The target is an archaeal Endonuclease III: MSDADGGSYTLVVDLAEDATLSAGALGECHLPAGTYAYTGSALGSGGFSRVDRHRRTARGDHDVRHWHVDYLLGHPAARIDRVVRSRGVDVECAVARRLPDGPIDGFGASDCGCPSHLAGGEALDDLADRAVAAHEAAVAETDDPDATVDVVAGSGE

The starting binder is a 118-residue nanobody: EVQLVESGGGLVQPGGSLRLSCAASGYTYNINLMGWYRQAPGKGREFVAAITRGGSTVYADSVKGRFTISRDNSKNTVYLQMNSLRAEDTAVYYCAAQTLSRSLTRYWGQGTQVTVSS

A model of the two together, with the target as the first chain:
Amino acid sequence: MSDADGGSYTLVVDLAEDATLSAGALGECHLPAGTYAYTGSALGSGGFSRVDRHRRTARGDHDVRHWHVDYLLGHPAARIDRVVRSRGVDVECAVARRLPDGPIDGFGASDCGCPSHLAGGEALDDLADRAVAAHEAAVAETDDPDATVDVVAGSGE
Amino acid sequence: EVQLVESGGGLVQPGGSLRLSCAASGYTYNINLMGWYRQAPGKGREFVAAITRGGSTVYADSVKGRFTISRDNSKNTVYLQMNSLRAEDTAVYYCAAQTLSRSLTRYWGQGTQVTVSS
């Protein structure tokens, strides 16, 4: 089970201070300090290497801003605390709908019916646990007996 | 080590109710997520519901609106209130407890039988 296998993921992000983001077409968005959970997919040929790109953005080692989440992660007060992964399955939307509402409508959700893929409003450990439960519930509803849920470090080091 | 002790299973008519309990003991300090899974004959084990230490809940779609999970953190005990029971809810129900760790350590109970029949 390598990072190249891919699947779905949730980044659990700690934002240490209030931030105002210029998130492309969403315009200017204000995020209070707190904990956020961003859910995405990594189903392309590079698999979970997309999570490594997120880590580089969060530590200031990547300055391309392509996705809405890049603007959050690129903020100097933002860090990835941990990553919840569902290997081998596309459960991004199923996970997102099981997480709390977030502050920004449409964040990361351009091609689905979800209101947002950025959740917030809960304490760090509780939001992380809810993300684990959401991934477990979503995986349980697939027909893939090999799909698994794991948690990895935010730093990847 | 963590031990989980389940109770509350039994035989009930369709439309009836049961309440399951699961108490955790031992090294419970790092247990954060608790929940229930079930396994019907000839099927794999499936997720039912989970609750965080802070009280956030997640449900399988098949039980949402009928089952309610709750917990008492002071007793390390999780409860599953099962209402409007149907024949397809017949299964062995397993309590699960998980640490919030990089390796997702999970502990299981022995299971309790729930049978829904007319």
């Amino acid at each position: 089970m390598s990072d190249a296998d891919g699947g779905s993921y949730t980044l659990v992000v700690d934002l240490a201070e209030d931030a105002t983001l210029s998130a492309g077409a969403l315009g200017e968005c204000h995020l209070p300090a707190g904990t956020y959970a961003y859910t995405g997919s990594a189903l392309g040929s590079g698999g979970f290497s997309r999570v490594d790109r997120h880590r580089r953005t969060a530590r200031g080692d990547h300055d391309v801003r392509h996705w809405h989440v890049d603007y959050l992660l690129g903020h100097p007060a933002a860090r990835i605390d941990r990553v919840v992964r569902s290997r081998g399955v596309d459960v991004e939307c199923a996970v997102a709908r099981r997480l709390p509402d977030g502050p920004i409508d449409g964040f990361g959700a351009s091609d689905c019916g979800c209101p947002s893929h950025l959740a917030g409003g809960e304490a760090l450990d509780d939001l992380a646990d809810r993300a684990v439960a959401a991934h477990e519930a979503a995986v349980a509803e697939t027909d893939d007996p090999d799909a698994t849920v794991d948690v990895v470090a935010g730093s990847g080091e | 080590e963590v031990q989980l002790v389940e109770s509350g299973g039994g035989l009930v008519q369709p439309g009836g109710s049961l309440r399951l309990s699961c108490a955790a003991s031992g090294y419970t300090y790092n247990i954060n997520l608790m929940g229930w899974y079930r396994q019907a004959p000839g099927k794999g084990r499936e997720f039912v519901a989970a609750i965080t230490r802070g009280g956030s809940t997640v449900y399988a779609d098949s039980v949402k609106g009928r089952f309610t999970i709750s917990r008492d953190n002071s007793k390390n005990t999780v409860y599953l209130q099962m209402n409007s029971l149907r024949a397809e809810d017949t299964a062995v129900y397993y309590c699960a407890a998980q640490t919030l760790s990089r390796s997702l350590t999970r502990y299981w109970g022995q299971g309790t039988q729930v049978t829904v029949s007319s």

The site centres on a target helix where acidic Asp126, Asp129 and Glu136 and basic Arg130 surround a nonpolar patch of Val132, Ala133 and Ala137. A nearby target strand adds Val149 and Val151. The nanobody meets this surface with its three binding loops, CDR1 to CDR3, and part of its framework. Numbering is sequential along each chain and follows no antibody scheme.

Every structure and binding effect here is a computer model's prediction, with nothing measured. Each step mutates the parent sequence, meaning the best nanobody so far, and only improvements are carried forward.

## Step 1: Thr52 and Gln98

If p.Thr52His and p.Gln98Asn are introduced, the predicted verdict is a large loss of binding. In the parent sequence, CDR2's Thr52 hydrogen-bonds to target Asp126 and nestles against Asp129 and Arg130, while CDR3's Gln98 only grazes target Val132 and Glu136. The variant cannot be placed reliably. A histidine ring may crowd the helix, though either mutation could be responsible.

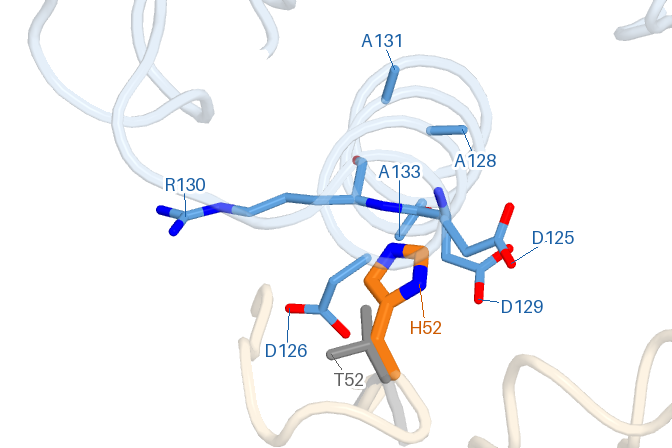
p.Thr52His overlaid on the parent's pose, with the old side chain gray, the new one orange and target residues, including Asp126, Asp129 and Arg130, blue. Here and below, any dashes link polar atoms that lie close in one sampled model; the text counts only contacts that most of the models share.

## Step 2: Ser56 and Leu100

Under p.Ser56Asn and p.Leu100Ile, the interface is predicted to weaken. Ser56 in CDR2 hydrogen-bonds to target Glu122 and Arg130, and Leu100 in CDR3 rests against target Arg82, Asp125 and Asp129. The new contacts are uncertain. The longer asparagine may miss serine's hydrogen bonds, or isoleucine's branch near the backbone may disturb CDR3.

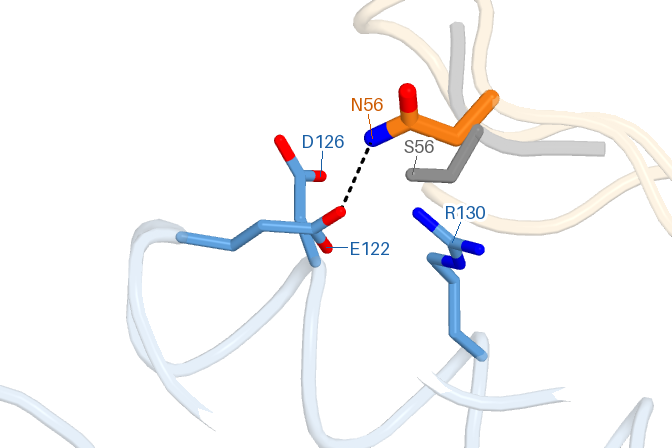
p.Ser56Asn beside target Glu122, Asp126 and Arg130.

## Step 3: Val58 and Arg102

Binding-wise, the variant with p.Val58Asn and p.Arg102Pro is modelled as severely impaired. CDR2's Val58 lies against target Arg130 and Ala133, whereas CDR3's Arg102 skims the target strand around Val151. No dependable arrangement emerges for the variant. A polar amide plausibly suits the alanine surface poorly, and proline could also bend CDR3 out of shape.

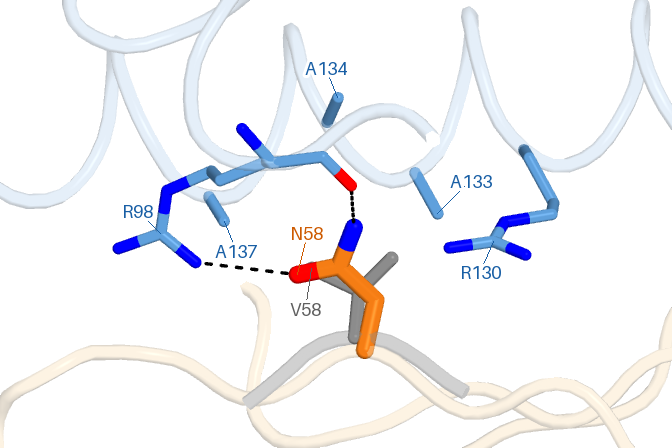
p.Val58Asn facing target Arg130, Ala133 and Ala134.

## Step 4: Thr52 and Tyr59

Between the parent sequence and the variant with p.Thr52Ser and p.Tyr59Asp, the better predicted binder is the parent, by far. Serine keeps the hydroxyl that Thr52 offers target Asp126 but lacks a methyl group for packing. CDR2's Tyr59 only brushes target Arg98, yet aspartate there adds negative charge near a largely acidic site. Without a trustworthy complex, both explanations remain open.

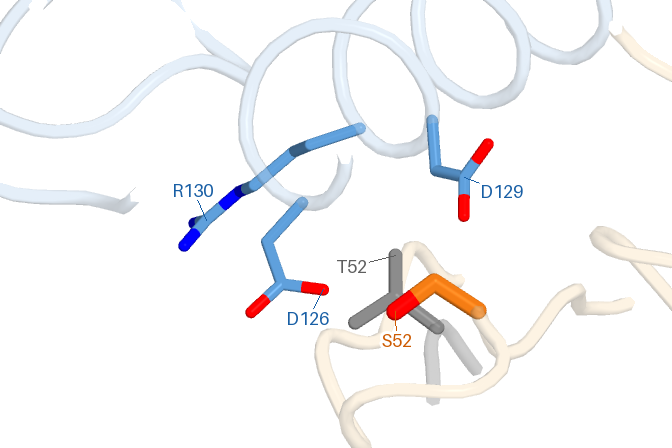
p.Thr52Ser with target Asp126, Asp129 and Arg130.

## Step 5: Gly54 and Leu100

The variant with p.Gly54Lys and p.Leu100Tyr is expected to bind more strongly, and it becomes the parent sequence. In CDR2, Gly54's backbone hydrogen bond to target Asp126 gives way to a lysine that leans on Asp126 and forms a salt bridge with Asp125. Tyr100 hydrogen-bonds to target Arg82 and Asp129, which leucine merely touched, and reaches Val132 and Val151.

Elsewhere, binder Phe47, Arg53 and Arg106 gain contacts with target Ala140, Asp129 and Val149 respectively, while binder Ser56 and Leu104 let go of target Glu122 and Val132. Both charge pairing and the larger ring could be helping.

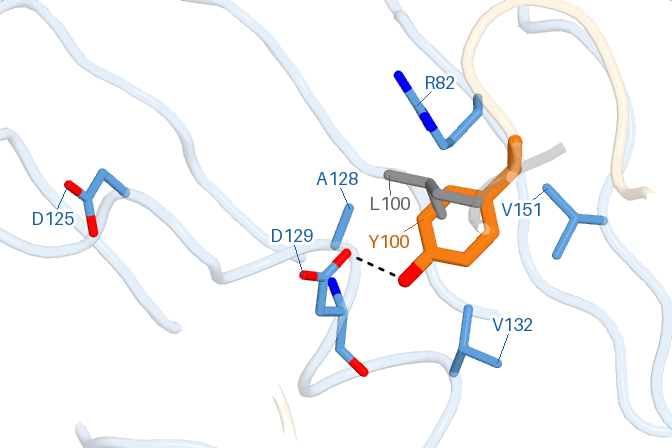
p.Leu100Tyr among target Arg82, Asp129, Val132 and Val151.

## Step 6: Ser56

If p.Ser56Leu is introduced, the computed result is much poorer binding. Ser56 sits against target Arg130, and with leucine there the nanobody finds no convincing placement. This charged spot seems to prefer a small polar side chain, which also fits the earlier result with asparagine.

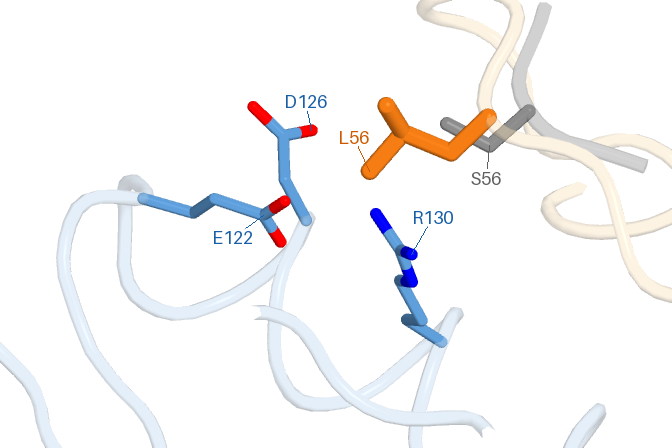
p.Ser56Leu near target Glu122, Asp126 and Arg130.

## Step 7: Leu33 and Arg53

Under p.Leu33Phe and p.Arg53Leu, the modelled interface becomes far weaker. CDR1's Leu33 covers target Val132 and Ala133, and CDR2's Arg53 forms a salt bridge with target Asp129. The variant's geometry is unresolved, but leucine cannot keep that charge pair, and phenylalanine may be too bulky. This step cannot separate the two effects.

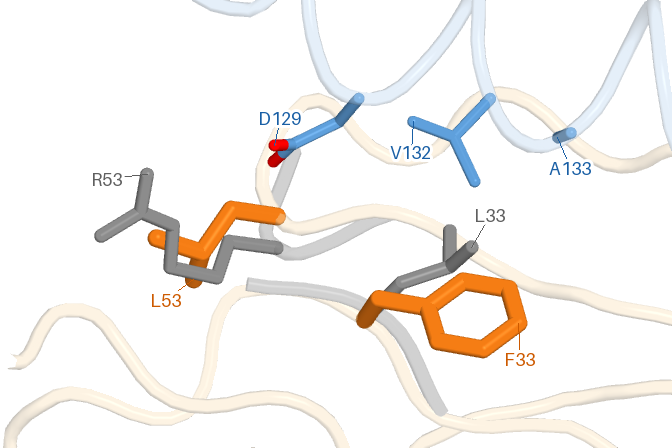
p.Leu33Phe and p.Arg53Leu overlaid on the parent's pose, by target Asp129, Val132 and Ala133.

## Step 8: Asn32 and Tyr59

For binding, the variant with p.Asn32Asp and p.Tyr59His is predicted to be badly impaired. CDR1's Asn32 makes only glancing contact with target Asp129, as Tyr59 now does with target Ala137. Such light contacts explain little, and the new ones cannot be read reliably. Repulsion between binder Asp32 and target Asp129 is one possibility.

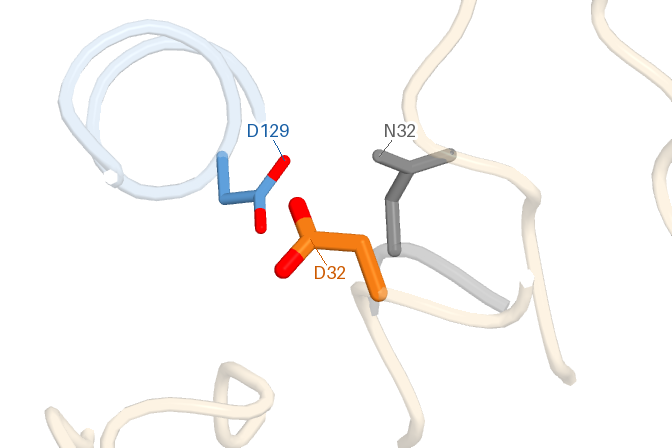
p.Asn32Asp overlaid on the parent's pose, next to target Asp129.

## Step 9: Leu33

Of the parent sequence and the p.Leu33Phe variant, the parent is computed to bind much better. The nanobody again has no clear placement, this time with Arg53 intact, so phenylalanine alone is enough to do the damage. The likely reason is that target Val132 and Ala133 leave room for leucine but not for a rigid ring.

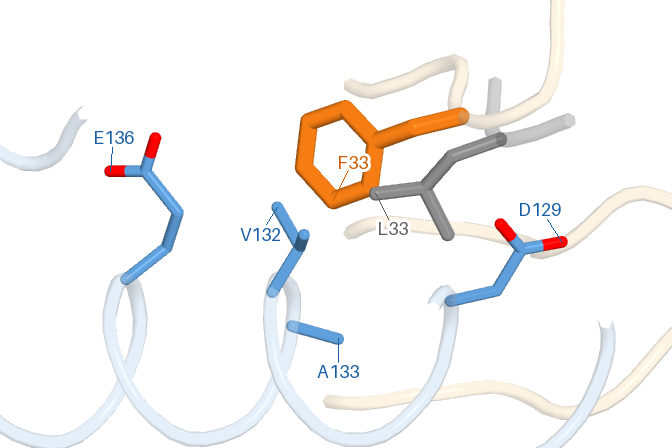
p.Leu33Phe against target Asp129, Val132, Ala133 and Glu136.

## Step 10: Asn32

The p.Asn32Gly variant is predicted to bind more strongly, and it is carried forward. Glycine grazes target Asp129 just as asparagine did, so the gain seems indirect. Binder Leu33 now touches Asp129 and makes a backbone hydrogen bond to it, and Lys54 makes one to target Asp126.

In exchange, binder Arg53 loses its salt bridge and Tyr100 a hydrogen bond, both with target Asp129, and Phe47 leaves target Ala140. Glycine's flexibility may let CDR1 settle closer to the helix.

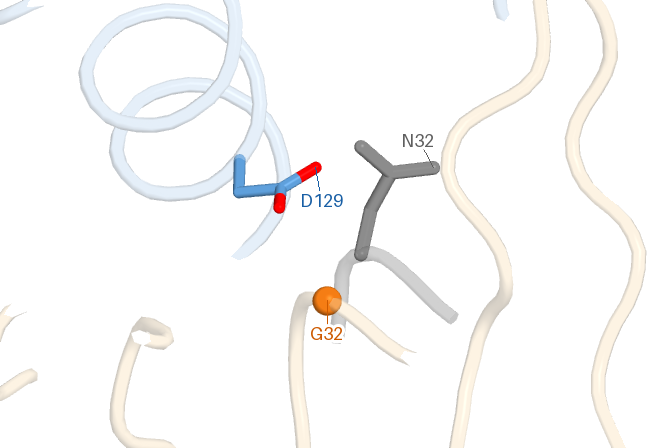
p.Asn32Gly beside target Asp129.

## Step 11: Thr52 and Leu104

If p.Thr52Gly and p.Leu104Phe are introduced, binding is expected to suffer greatly. Glycine removes the side chain that hydrogen-bonds to target Asp126. Phenylalanine enlarges CDR3's Leu104, which fits among target Val132, Val149 and Val151. The resulting complex is too uncertain to show whether the lost bond, the added bulk or both are to blame.

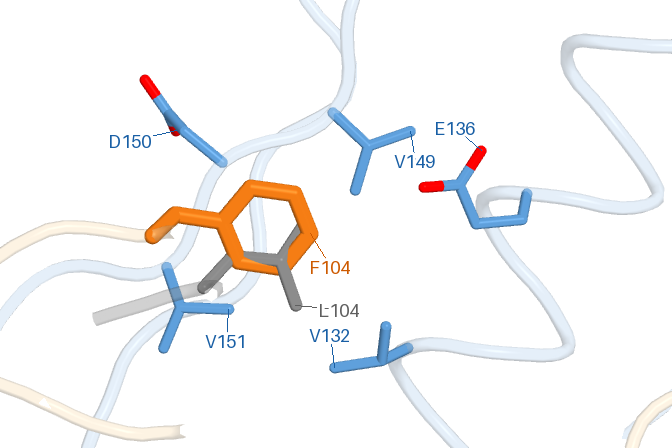
p.Leu104Phe among target Val132, Val149 and Val151.

## Step 12: Tyr100

Under p.Tyr100Leu, the predicted interface is neither clearly stronger nor weaker, so tyrosine stays. In the current parent sequence Tyr100 rests on target Asp125 and Asp129, which the restored leucine hardly reaches. The ring appears dispensable here. That hints at a role for Lys54 in step 5, although Gly32 has since changed the context.

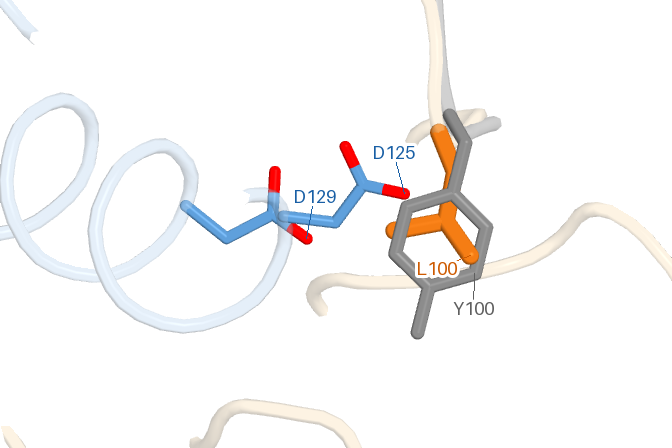
p.Tyr100Leu with target Asp125 and Asp129.

## Step 13: Ser101 and Arg102

Binding-wise, the variant with p.Ser101Ala and p.Arg102Ile is modelled as essentially unchanged, and it is not kept. Ser101 brushes target Arg82, whereas alanine has no lasting partner. Arg102 has a salt bridge and a hydrogen bond with target Asp81, while isoleucine only skims target Val151 to Ala153. That salt bridge apparently adds little, as is common for charge pairs exposed to water.

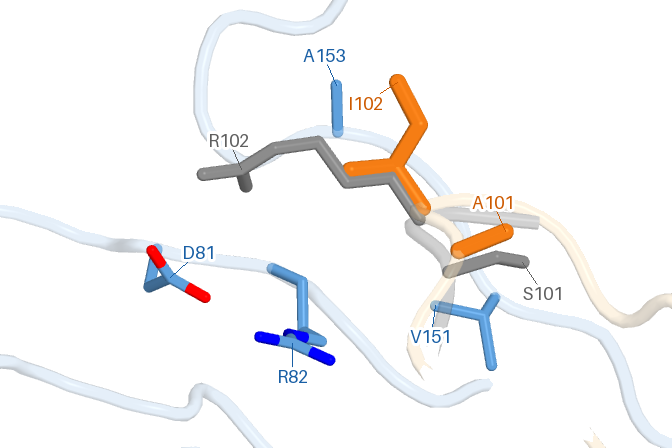
p.Ser101Ala and p.Arg102Ile near target Asp81, Arg82, Val151 and Ala153.

## Step 14: Val58 and Tyr100

Between the parent sequence and the variant with p.Val58Ile and p.Tyr100Met, the better predicted binder is the parent. Ile58 keeps valine's contact with target Ala133 and adds Arg98, Arg130 and Ala134. Met100 retains target Asp125 but loses Asp129. The extra contacts at binder position 58 may reflect crowding, though methionine could also account for the decline.

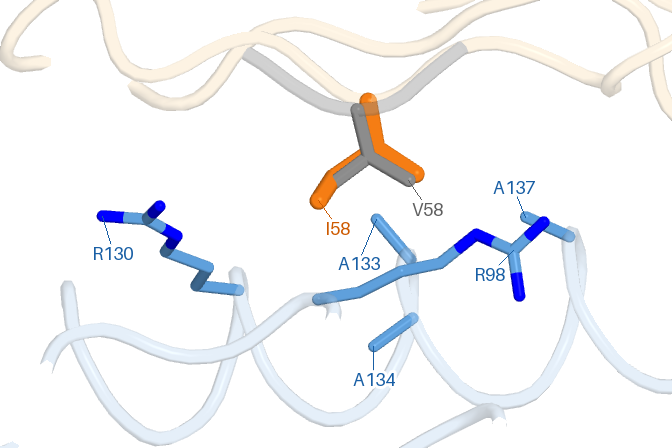
p.Val58Ile facing target Arg98, Arg130, Ala133 and Ala134.

## Step 15: Tyr100

The p.Tyr100Lys variant is expected to bind about as strongly as the parent sequence, which stays. Tyrosine's packing against target Asp125 and Asp129 gives way to faint contact with Arg82 and Asp129, and binder Leu33 loses its backbone hydrogen bond to Asp129. Lysine forms no salt bridge here, so simply placing a positive charge near acids seems insufficient.

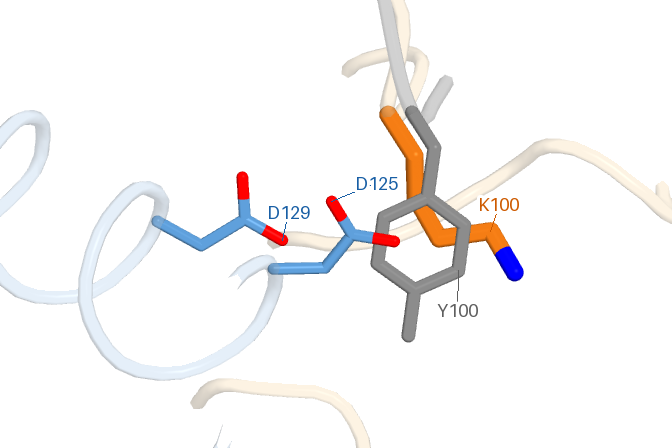
p.Tyr100Lys near target Asp125 and Asp129.

## Step 16: Thr52

If p.Thr52Tyr is introduced, the prediction is a steep drop in binding. Threonine fits against target Asp126, Asp129 and Arg130, and the tyrosine variant yields no credible complex. Tyrosine also has a hydroxyl, but its ring probably holds that group too far out to bond with Asp126 and collides with the helix.

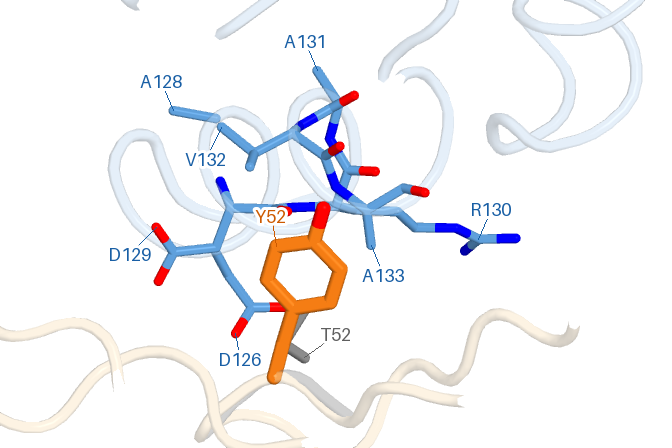
p.Thr52Tyr overlaid on the parent's pose, against target Asp126, Asp129, Arg130 and Ala133.

## Step 17: Gln98

Under p.Gln98Phe, the computed interface becomes stronger, and the mutation joins the parent sequence. Glutamine scarcely reached target Asp129 and Val132, whereas phenylalanine sits against Val132. Binder Tyr100 shifts from target Asp125 to Arg82 and Val151, and Arg106 gains a hydrogen bond to the backbone of target Val149. The ring plausibly covers nonpolar surface that the polar amide left unused.

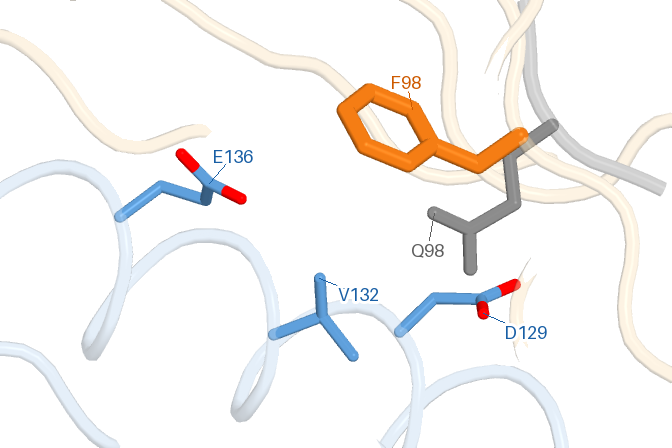
p.Gln98Phe with target Asp129, Val132 and Glu136.

## Step 18: Arg106

In binding terms, the p.Arg106Leu variant is predicted to be heavily impaired. CDR3's Arg106 links two parts of the target, through a salt bridge to Glu136 on the helix and a hydrogen bond to the Val149 backbone on the strand. Leucine's side chain can make neither, which likely explains why the variant has no well-defined position on the target.

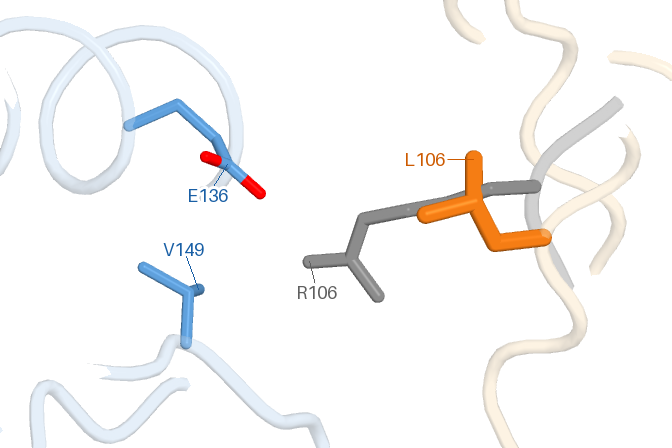
p.Arg106Leu beside target Glu136 and Val149.

## What this target wants

The best design overall is: EVQLVESGGGLVQPGGSLRLSCAASGYTYNIGLMGWYRQAPGKGREFVAAITRKGSTVYADSVKGRFTISRDNSKNTVYLQMNSLRAEDTAVYYCAAFTYSRSLTRYWGQGTQVTVSS

It carries p.Asn32Gly, p.Gly54Lys, p.Gln98Phe and p.Leu100Tyr. Its interface is modelled with confidence, and it is predicted to bind far better than the starting nanobody.

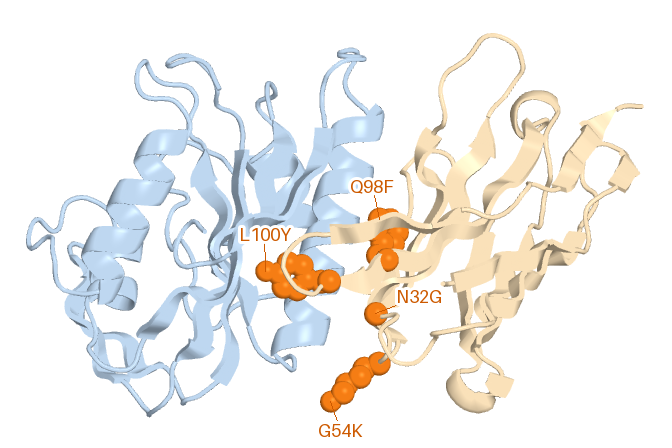
The final complex, with the target pale blue, the binder pale orange and the mutated side chains as orange spheres.

The predictions favor closely fitted nonpolar side chains over the target's nonpolar patch. Binder Leu33 and Val58 cover target Ala133, Phe98 covers Val132, and Leu104 meets Val151. An aromatic ring helps at binder position 98, where contact was loose, but hurts at the already packed position 33. Larger residues at 58 and 104 also fare poorly, although they appear only in double mutants.

Around that patch, the predictions favor well-placed polar groups: small hydroxyl-bearing Thr52 and Ser56 for target Asp126 and Arg130, and long, positive Arg106 for target Glu136 and the Val149 backbone. Glycine is preferred at binder position 32, and Lys54 is worth keeping, though its contribution is never isolated. In the final model, framework residues Tyr37, Phe47 and Asp61 also meet target Glu136, Ala137 and Arg98 respectively, but they remain untested.

Binder positions 100 to 102 look more forgiving. The changes to avoid, by these predictions, are added bulk at 33, 52 or 56, a nonpolar replacement for Arg106 and, more tentatively, new acidic residues facing this already acidic helix.